# Fitting an antibody to a basic surface on ribosomal protein uS17

How can a binder grip a surface where lysines and arginines are interspersed with nonpolar side chains? Covering nonpolar groups is generally favorable, but burying a charge costs it the water that stabilizes it. This site on the bacterial small ribosomal subunit protein uS17 posed that problem across its strands and loops.

Target sequence: MVEVTMKPESNRKQKTGKVISNKMEKTVVVAVKNIERDPNYGKVITRQKKYYAHTDEKKEIGDEVTIVETRPLSKTKRWRVVANA

Starting antibody Fv: VH: EVQLVESGPALVKPTQTLTLTCSFSGFSPSTSLIEVSWIRQPPGKALEWLALILVNTDIDYITYSSSLKTRLTISKDTSKSQVVLTMTNMDPVDTATYYCARIEVDWSILTEMFDLWGRGTLVTVSS VL: QPVLTQPPSASGTPGQRVTISCSGSSSDILGNDVSWYQQVPGTAPKLLIYGDDKRPSGVPDRFSGSKSATSASLAISGLQSEDEADYYCAAEDDDNDDAWVFGGGTKLTVL

Computed backbone of the complex, before any changes:
Amino acid sequence: MVEVTMKPESNRKQKTGKVISNKMEKTVVVAVKNIERDPNYGKVITRQKKYYAHTDEKKEIGDEVTIVETRPLSKTKRWRVVANA
Amino acid sequence: EVQLVESGPALVKPTQTLTLTCSFSGFSPSTSLIEVSWIRQPPGKALEWLALILVNTDIDYITYSSSLKTRLTISKDTSKSQVVLTMTNMDPVDTATYYCARIEVDWSILTEMFDLWGRGTLVTVSS
Amino acid sequence: QPVLTQPPSASGTPGQRVTISCSGSSSDILGNDVSWYQQVPGTAPKLLIYGDDKRPSGVPDRFSGSKSATSASLAISGLQSEDEADYYCAAEDDDNDDAWVFGGGTKLTVL
């Protein structure tokens, strides 16, 4: 049983992004964008990275999802979609 | 049969902007994650990765080589099955064969690789 | 920016085993899967190995890949004259928005 409280989220890395692939029934690819400030003032730098995440619910391309780091960490499956959208 | 074909000018003068087109065919447009990269190779030298773009979705996913990002723009036109690369301020050192290549995923182990390459197009930058 | 280093050349005689190494200037080899590409002169590269040690369909089983904590390797057993080509390793750079890095390439000569 997964405990859903305010406390558990503080112990795991979370990221929010958009689903870019749902080709596999239980796996989605999530694009996470980080907006960073250029250390030389004013210039916005956008960084992004793909993450492969397990999902129990069907997700559609374009859906905004939150992913959390899983434990124990596997070599290739380190993320899971949080069941809240 | 899945194919990638590069097209563009064979000769570019220094300071001009290079525009290359990668035309792709034989892909199922409805189900696959299709990522395309541009990779170049100066004559007799190593491969150099330039940029990638996610093709088969409305979501913009684009990454550039950090050393060249100020000179590169990659875009797509899914209605024409094309990816376009522009590179500004060309210099003789940019003389190379330019390839487009598909990034594919092995979903059983969640890993990516360049599984399909175009034949390449030689671009010479000379006065 | 990470660098993948390969010996510039390697050689062997038909029937022998040859190993080509790929090592990183940083931890990108340790953290990311390595793929290997064969390029016959005058042609485009072709995928040989991905995911450190997986062969795609159509690649002979005499090609194999491996990775340790400090390097990746491509091994070619039963060397054949047609194996004479350039070989490149590649990996993603986690520190640069999923950018890719290629090794400098190894020219394999079959004596």

All structures and binding outcomes here were computed predictions, not measurements. Residues are numbered sequentially along each chain, and each round began from the best design so far.

## Round 1: heavy-chain L33N + light-chain D97E

Heavy-chain L33 rested on target S21, while light-chain D97 grazed R47 and Q48. The ranking held steady, so the starting design stayed. N33 hydrogen-bonded to S21 and E97 leaned on R47, apparently an even trade.

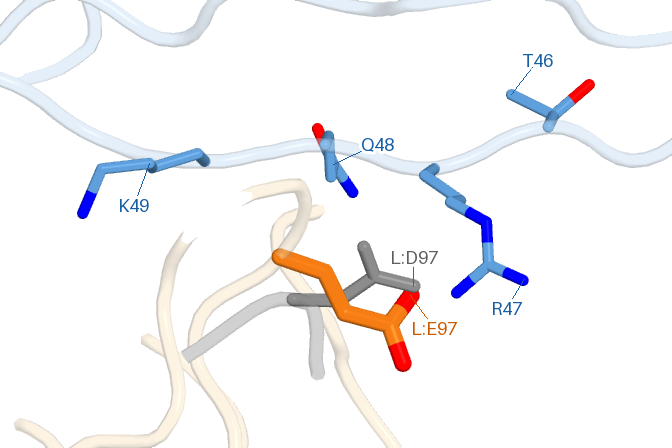
Light-chain D97E near target R47 and Q48, with the old side chain gray, the new orange and the target blue. The close-ups each come from a single predicted structure, whose polar contacts are dashed; some don't hold up in repeat predictions, and the text doesn't count them.

## Round 2: heavy-chain E112W + light-chain D97N

Heavy-chain E112 formed a salt bridge with target K50 and a hydrogen bond with Y52; light-chain D97 brushed R47 and Q48. The variant ranked far lower and could not be placed reliably. Tryptophan cannot balance a lysine's charge, a plausible cause, although both mutations removed acids.

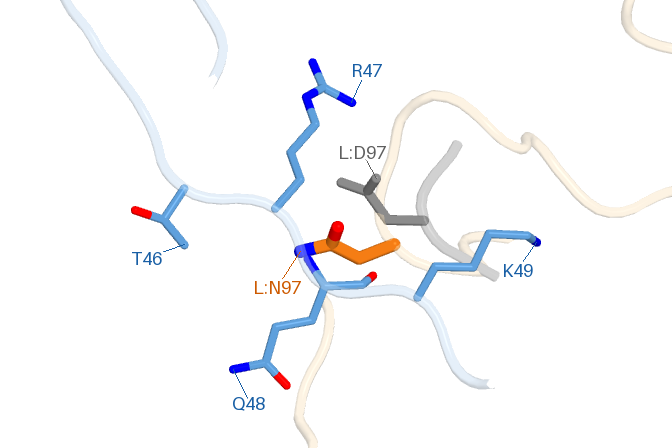
Light-chain D97N beside target R47 and Q48.

## Round 3: heavy-chain I59F + Y61V

I59 touched target I20, while Y61 lay across A31 and Q48 through K50, hydrogen-bonding to K50's backbone. Predicted binding hardly moved, and neither mutation was kept. F59 additionally reached target I61, perhaps compensating for V61, which retained only Q48 and K49.

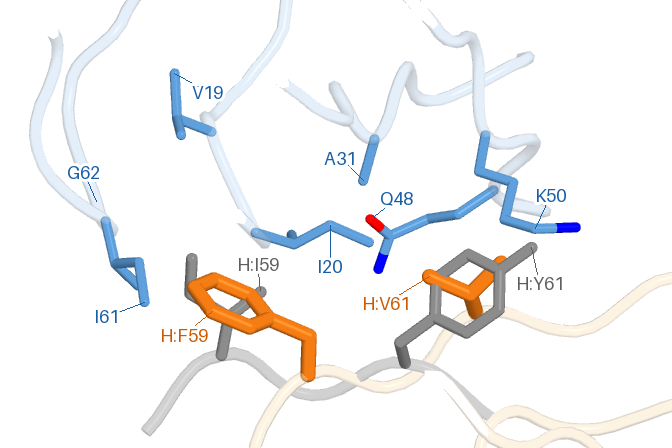
Heavy-chain I59F + Y61V with target I20, Q48 and I61.

## Round 4: heavy-chain L54Y + Y61F

L54 sat against target I20, and Y61 supplied the hydrogen bond to K50's backbone. This pair ranked level and was set aside. Both new rings contacted I20 and K50, and Y54 hydrogen-bonded to K50, possibly offsetting the bond that F61 lacked.

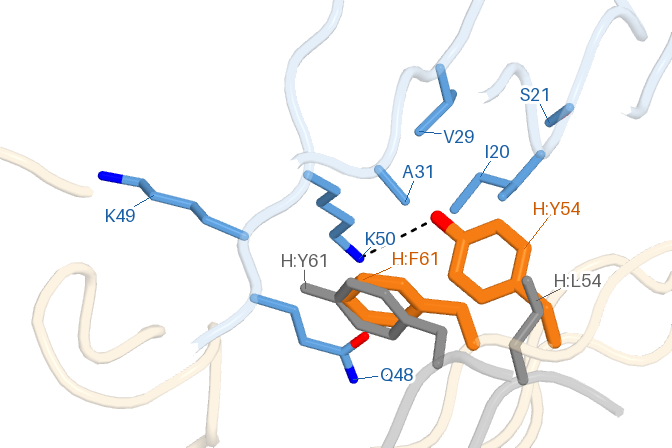
Heavy-chain L54Y + Y61F around target I20, A31 and K50.

## Round 5: heavy-chain D58P + L110D

D58 had no consistent partner, whereas L110 lay against target Y52, T76 and K77. The mutations were predicted to boost binding and were carried forward. P58 met target I61, and D110 kept Y52 while forming a salt bridge with K77. Either the added nonpolar contact or an acid beside a basic loop could have helped.

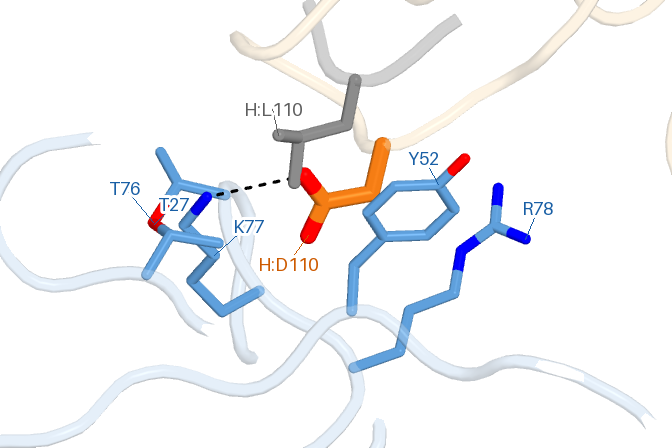
Heavy-chain L110D among target Y52, T76 and K77.

## Round 6: heavy-chain L54G + I59V + light-chain I29T

Heavy-chain L54 contacted target I20 and K50, and I59 touched K18, I20 and I61; light-chain I29 made no lasting contact. The design ranked far lower, with no dependable pose. Shrinking two neighbors of I20 together may have undermined that hydrophobic patch.

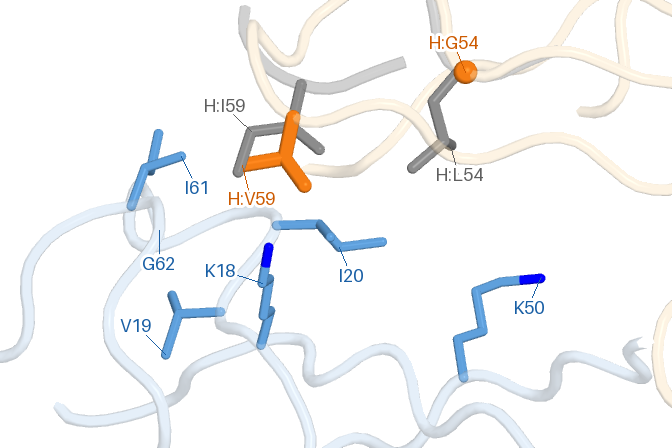
Heavy-chain L54G + I59V near target I20, K50 and I61.

## Round 7: heavy-chain I59E + E112Y

I59 covered target K18, I20 and I61, while E112 held K50 and Y52. Predicted binding diminished sharply, and no convincing complex emerged. Putting a charge beside isoleucines and removing an acid from beside K50 were both likely liabilities.

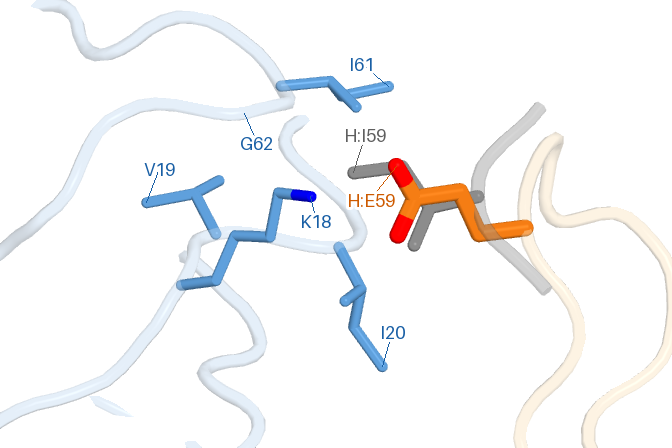
Heavy-chain I59E beside target K18, I20 and I61.

## Round 8: heavy-chain D110Y + light-chain D95W

Heavy-chain D110 paired with target K77 and touched Y52; light-chain D95 skimmed R47. The result was effectively a tie, so both aspartates stayed. Y110 contacted T27, Y52 and R78, while W95 remained peripheral. Aromatic packing may have substituted for lost charge pairing.

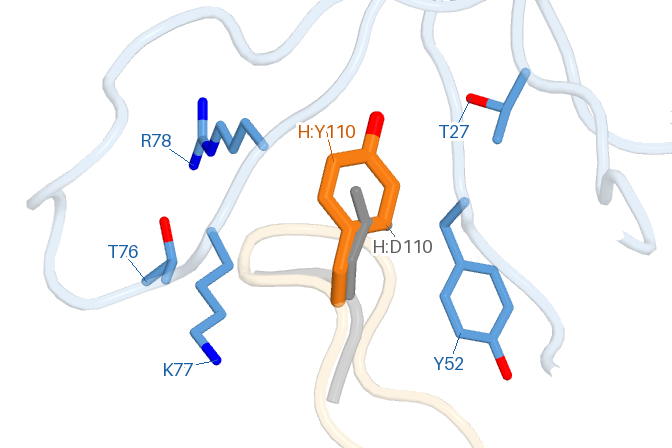
Heavy-chain D110Y with target T27, Y52 and R78.

## Round 9: light-chain D33Y + D98N

D33 scarcely reached target R78, but D98 formed salt bridges with K49 and K50 and bonded to K50's backbone. The ranking was essentially unchanged, and neither mutation was adopted. N98 disengaged, while Y33 gained a possibly compensating hydrogen bond to target K75's backbone.

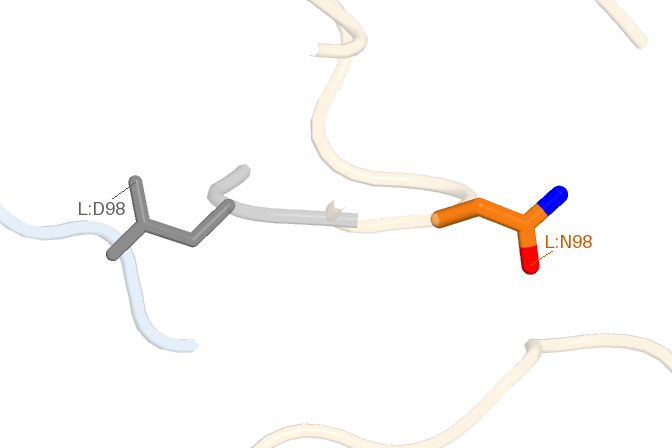
Light-chain D98N, with the old binder overlaid on the new pose.

## Round 10: heavy-chain W107G + light-chain N96D

Heavy-chain W107 covered target M24, T27, V29 and Y52. Light-chain N96 touched target N34 and shared a backbone hydrogen bond with Q48. The variant ranked higher and became the best design so far.

G107 merely grazed M24, but heavy-chain L33 now met V29 and Y52, and heavy-chain E35 bonded to Y52. D96 touched R47 and made backbone bonds with Q48 and K49, despite approaching negatively charged target E36. Removing the bulky ring may have let the interface resettle, though neither mutation was tested alone.

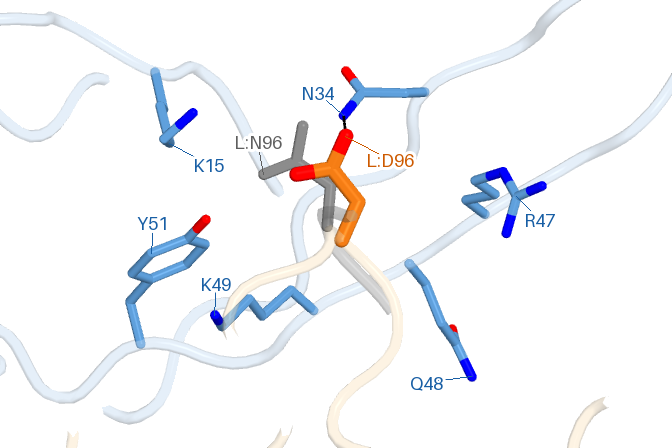
Light-chain N96D near target N34, R47, Q48 and K49.

## Round 11: heavy-chain L33R + E35Q + light-chain D96S

Heavy-chain L33 rested on target V29 and Y52, and E35 engaged K50 and Y52; light-chain D96 ran along R47 to K49. The combination was predicted to diminish binding. R33 hydrogen-bonded to Y52, Q35 to K50 and S96 to K49, probably too little to replace nonpolar packing and a salt bridge.

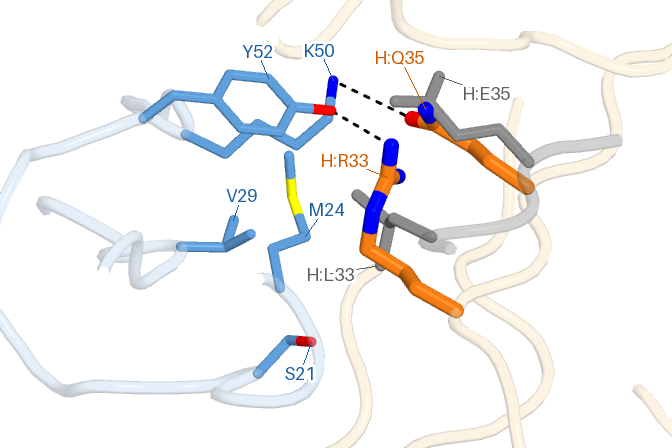
Heavy-chain L33R + E35Q facing target V29, K50 and Y52.

## Round 12: heavy-chain I59V + Y61Q + light-chain N32K

Heavy-chain I59 touched target I20 and I61, and Y61 spanned I20, A31 and Q48 through K50; light-chain N32 brushed K77. The ranking fell steeply, leaving no trustworthy pose. Glutamine may have been too polar for the tyrosine's site, or the added lysine may have repelled K77.

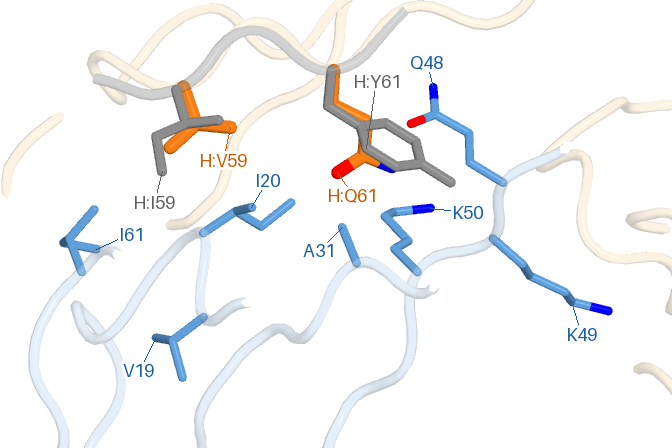
Heavy-chain I59V + Y61Q, overlaid on the earlier pose, near target I20, A31 and K50.

## Round 13: heavy-chain S32Y + L54E

S32 only skirted target K23, and L54 now touched I20 and K50 lightly. The pair ranked far lower. Y32 settled against K23 and M24, but E54 found no stable partner, and heavy-chain L33 and E35 lost target Y52. A charge near I20 or the larger ring may have displaced the binder.

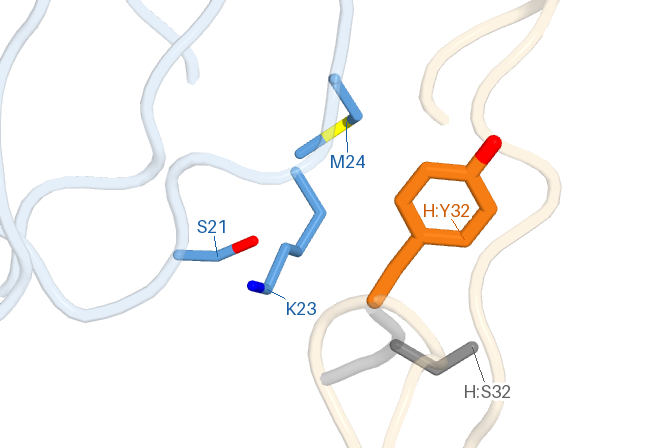
Heavy-chain S32Y by target K23 and M24, with the old binder superposed on the new pose.

## Round 14: heavy-chain T31K + I59V + light-chain L30G

Heavy-chain T31 grazed target K23 and M24, and I59 contacted I20 and I61; light-chain L30 had no steady partner. These mutations were predicted to boost binding, and all were kept.

K31 formed a salt bridge with target E25, V59 retained I20, and G30 remained unengaged. The new charge pair was a plausible but unisolated contributor. Valine's acceptability here suggested that its companion mutations drove the losses in rounds 6 and 12.

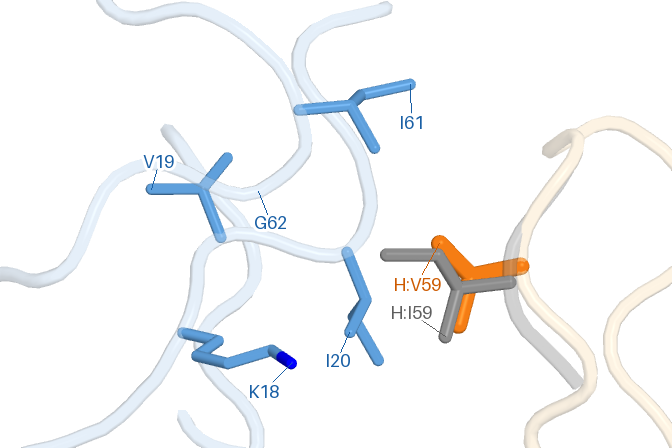
Heavy-chain I59V beside target I20 and I61.

## Round 15: heavy-chain L54N + light-chain D97S

Heavy-chain L54 lay against target I20 and K50, while light-chain D97 paired with R47. Predicted binding diminished greatly. N54 hardly reached I20, S97 touched R47 without a salt bridge, and contacts with target E25 and Y52 were lost elsewhere. The disturbance apparently spread across the interface.

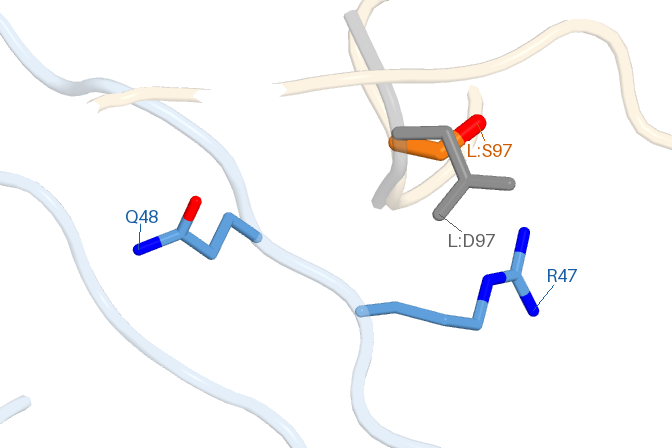
Light-chain D97S near target R47 and Q48.

## Round 16: heavy-chain K31Q + L54S

K31 paired with target E25, and L54 covered I20 and K50. This design ranked much lower. Q31 only brushed K23 and M24, and S54 lost steady contact. Giving up a salt bridge and hydrophobic bulk together probably explained the drop.

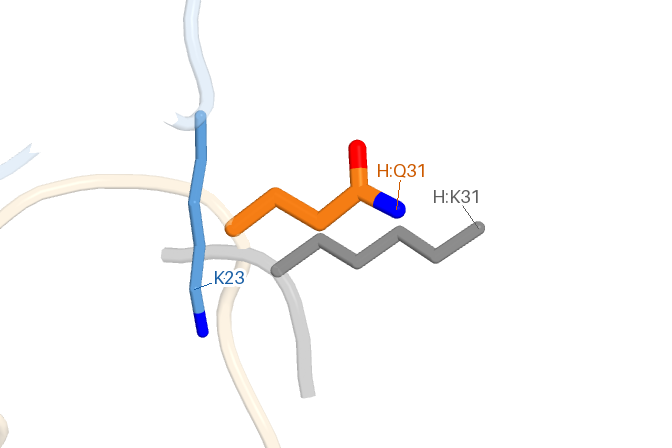
Heavy-chain K31Q near target K23, with the old binder aligned to the new pose.

## Round 17: heavy-chain L33E + light-chain D98I

Heavy-chain L33 contacted target V29 and Y52; light-chain D98 held K49 and K50's backbone. The prediction was for sharply diminished binding. E33 hydrogen-bonded to S21 instead, and I98 disengaged. Since D98N had been tolerated, charging the leucine's position was a likely culprit, although isoleucine may have contributed.

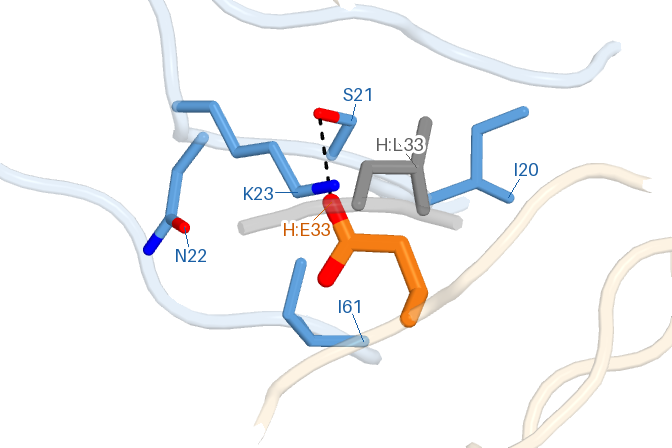
Heavy-chain L33E beside target S21, with the old binder overlaid on the new pose.

## The resulting design

The round 14 design was the overall best, ranking far higher than the start, with a moderately confident predicted interface. It carried heavy-chain T31K + D58P + I59V + W107G + L110D and light-chain L30G + N96D.

Final sequence: VH: EVQLVESGPALVKPTQTLTLTCSFSGFSPSKSLIEVSWIRQPPGKALEWLALILVNTPVDYITYSSSLKTRLTISKDTSKSQVVLTMTNMDPVDTATYYCARIEVDGSIDTEMFDLWGRGTLVTVSS VL: QPVLTQPPSASGTPGQRVTISCSGSSSDIGGNDVSWYQQVPGTAPKLLIYGDDKRPSGVPDRFSGSKSATSASLAISGLQSEDEADYYCAAEDDDDDDAWVFGGGTKLTVL

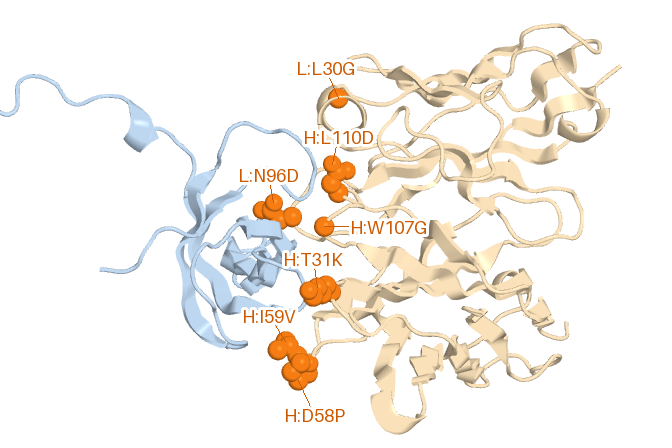
The final complex, with the target pale blue, the binder pale orange and mutated side chains as orange spheres.

## What this target wants

The predictions favored a nonpolar center with well-placed charges around it. Heavy-chain L54, P58, V59 and Y61 covered the patch formed by target I20, A31 and I61, while heavy-chain L33 and V105 met Y52. Heavy-chain position 54 appeared to need hydrophobic bulk: tyrosine was tolerated, but every variant carrying glycine, glutamate, asparagine or serine ranked far lower. Heavy-chain position 61 accepted aromatic or aliphatic side chains, whereas 107 needed no large ring.

Acids were favored at heavy-chain 35 and 112, facing target K50 and Y52, as was lysine at heavy-chain 31, facing E25. Light-chain D97 and D98 paired with target R47 and K49, and heavy-chain D110 ultimately hydrogen-bonded along target S74 to T76, though D98 and D110 seemed replaceable.

Because mutations always came in combination, these preferences remained inferences. On balance, the predictions argued against removing the heavy-chain acids beside K50, charging heavy-chain 33, 54 or 59, or trading the packing around I20 for polar side chains.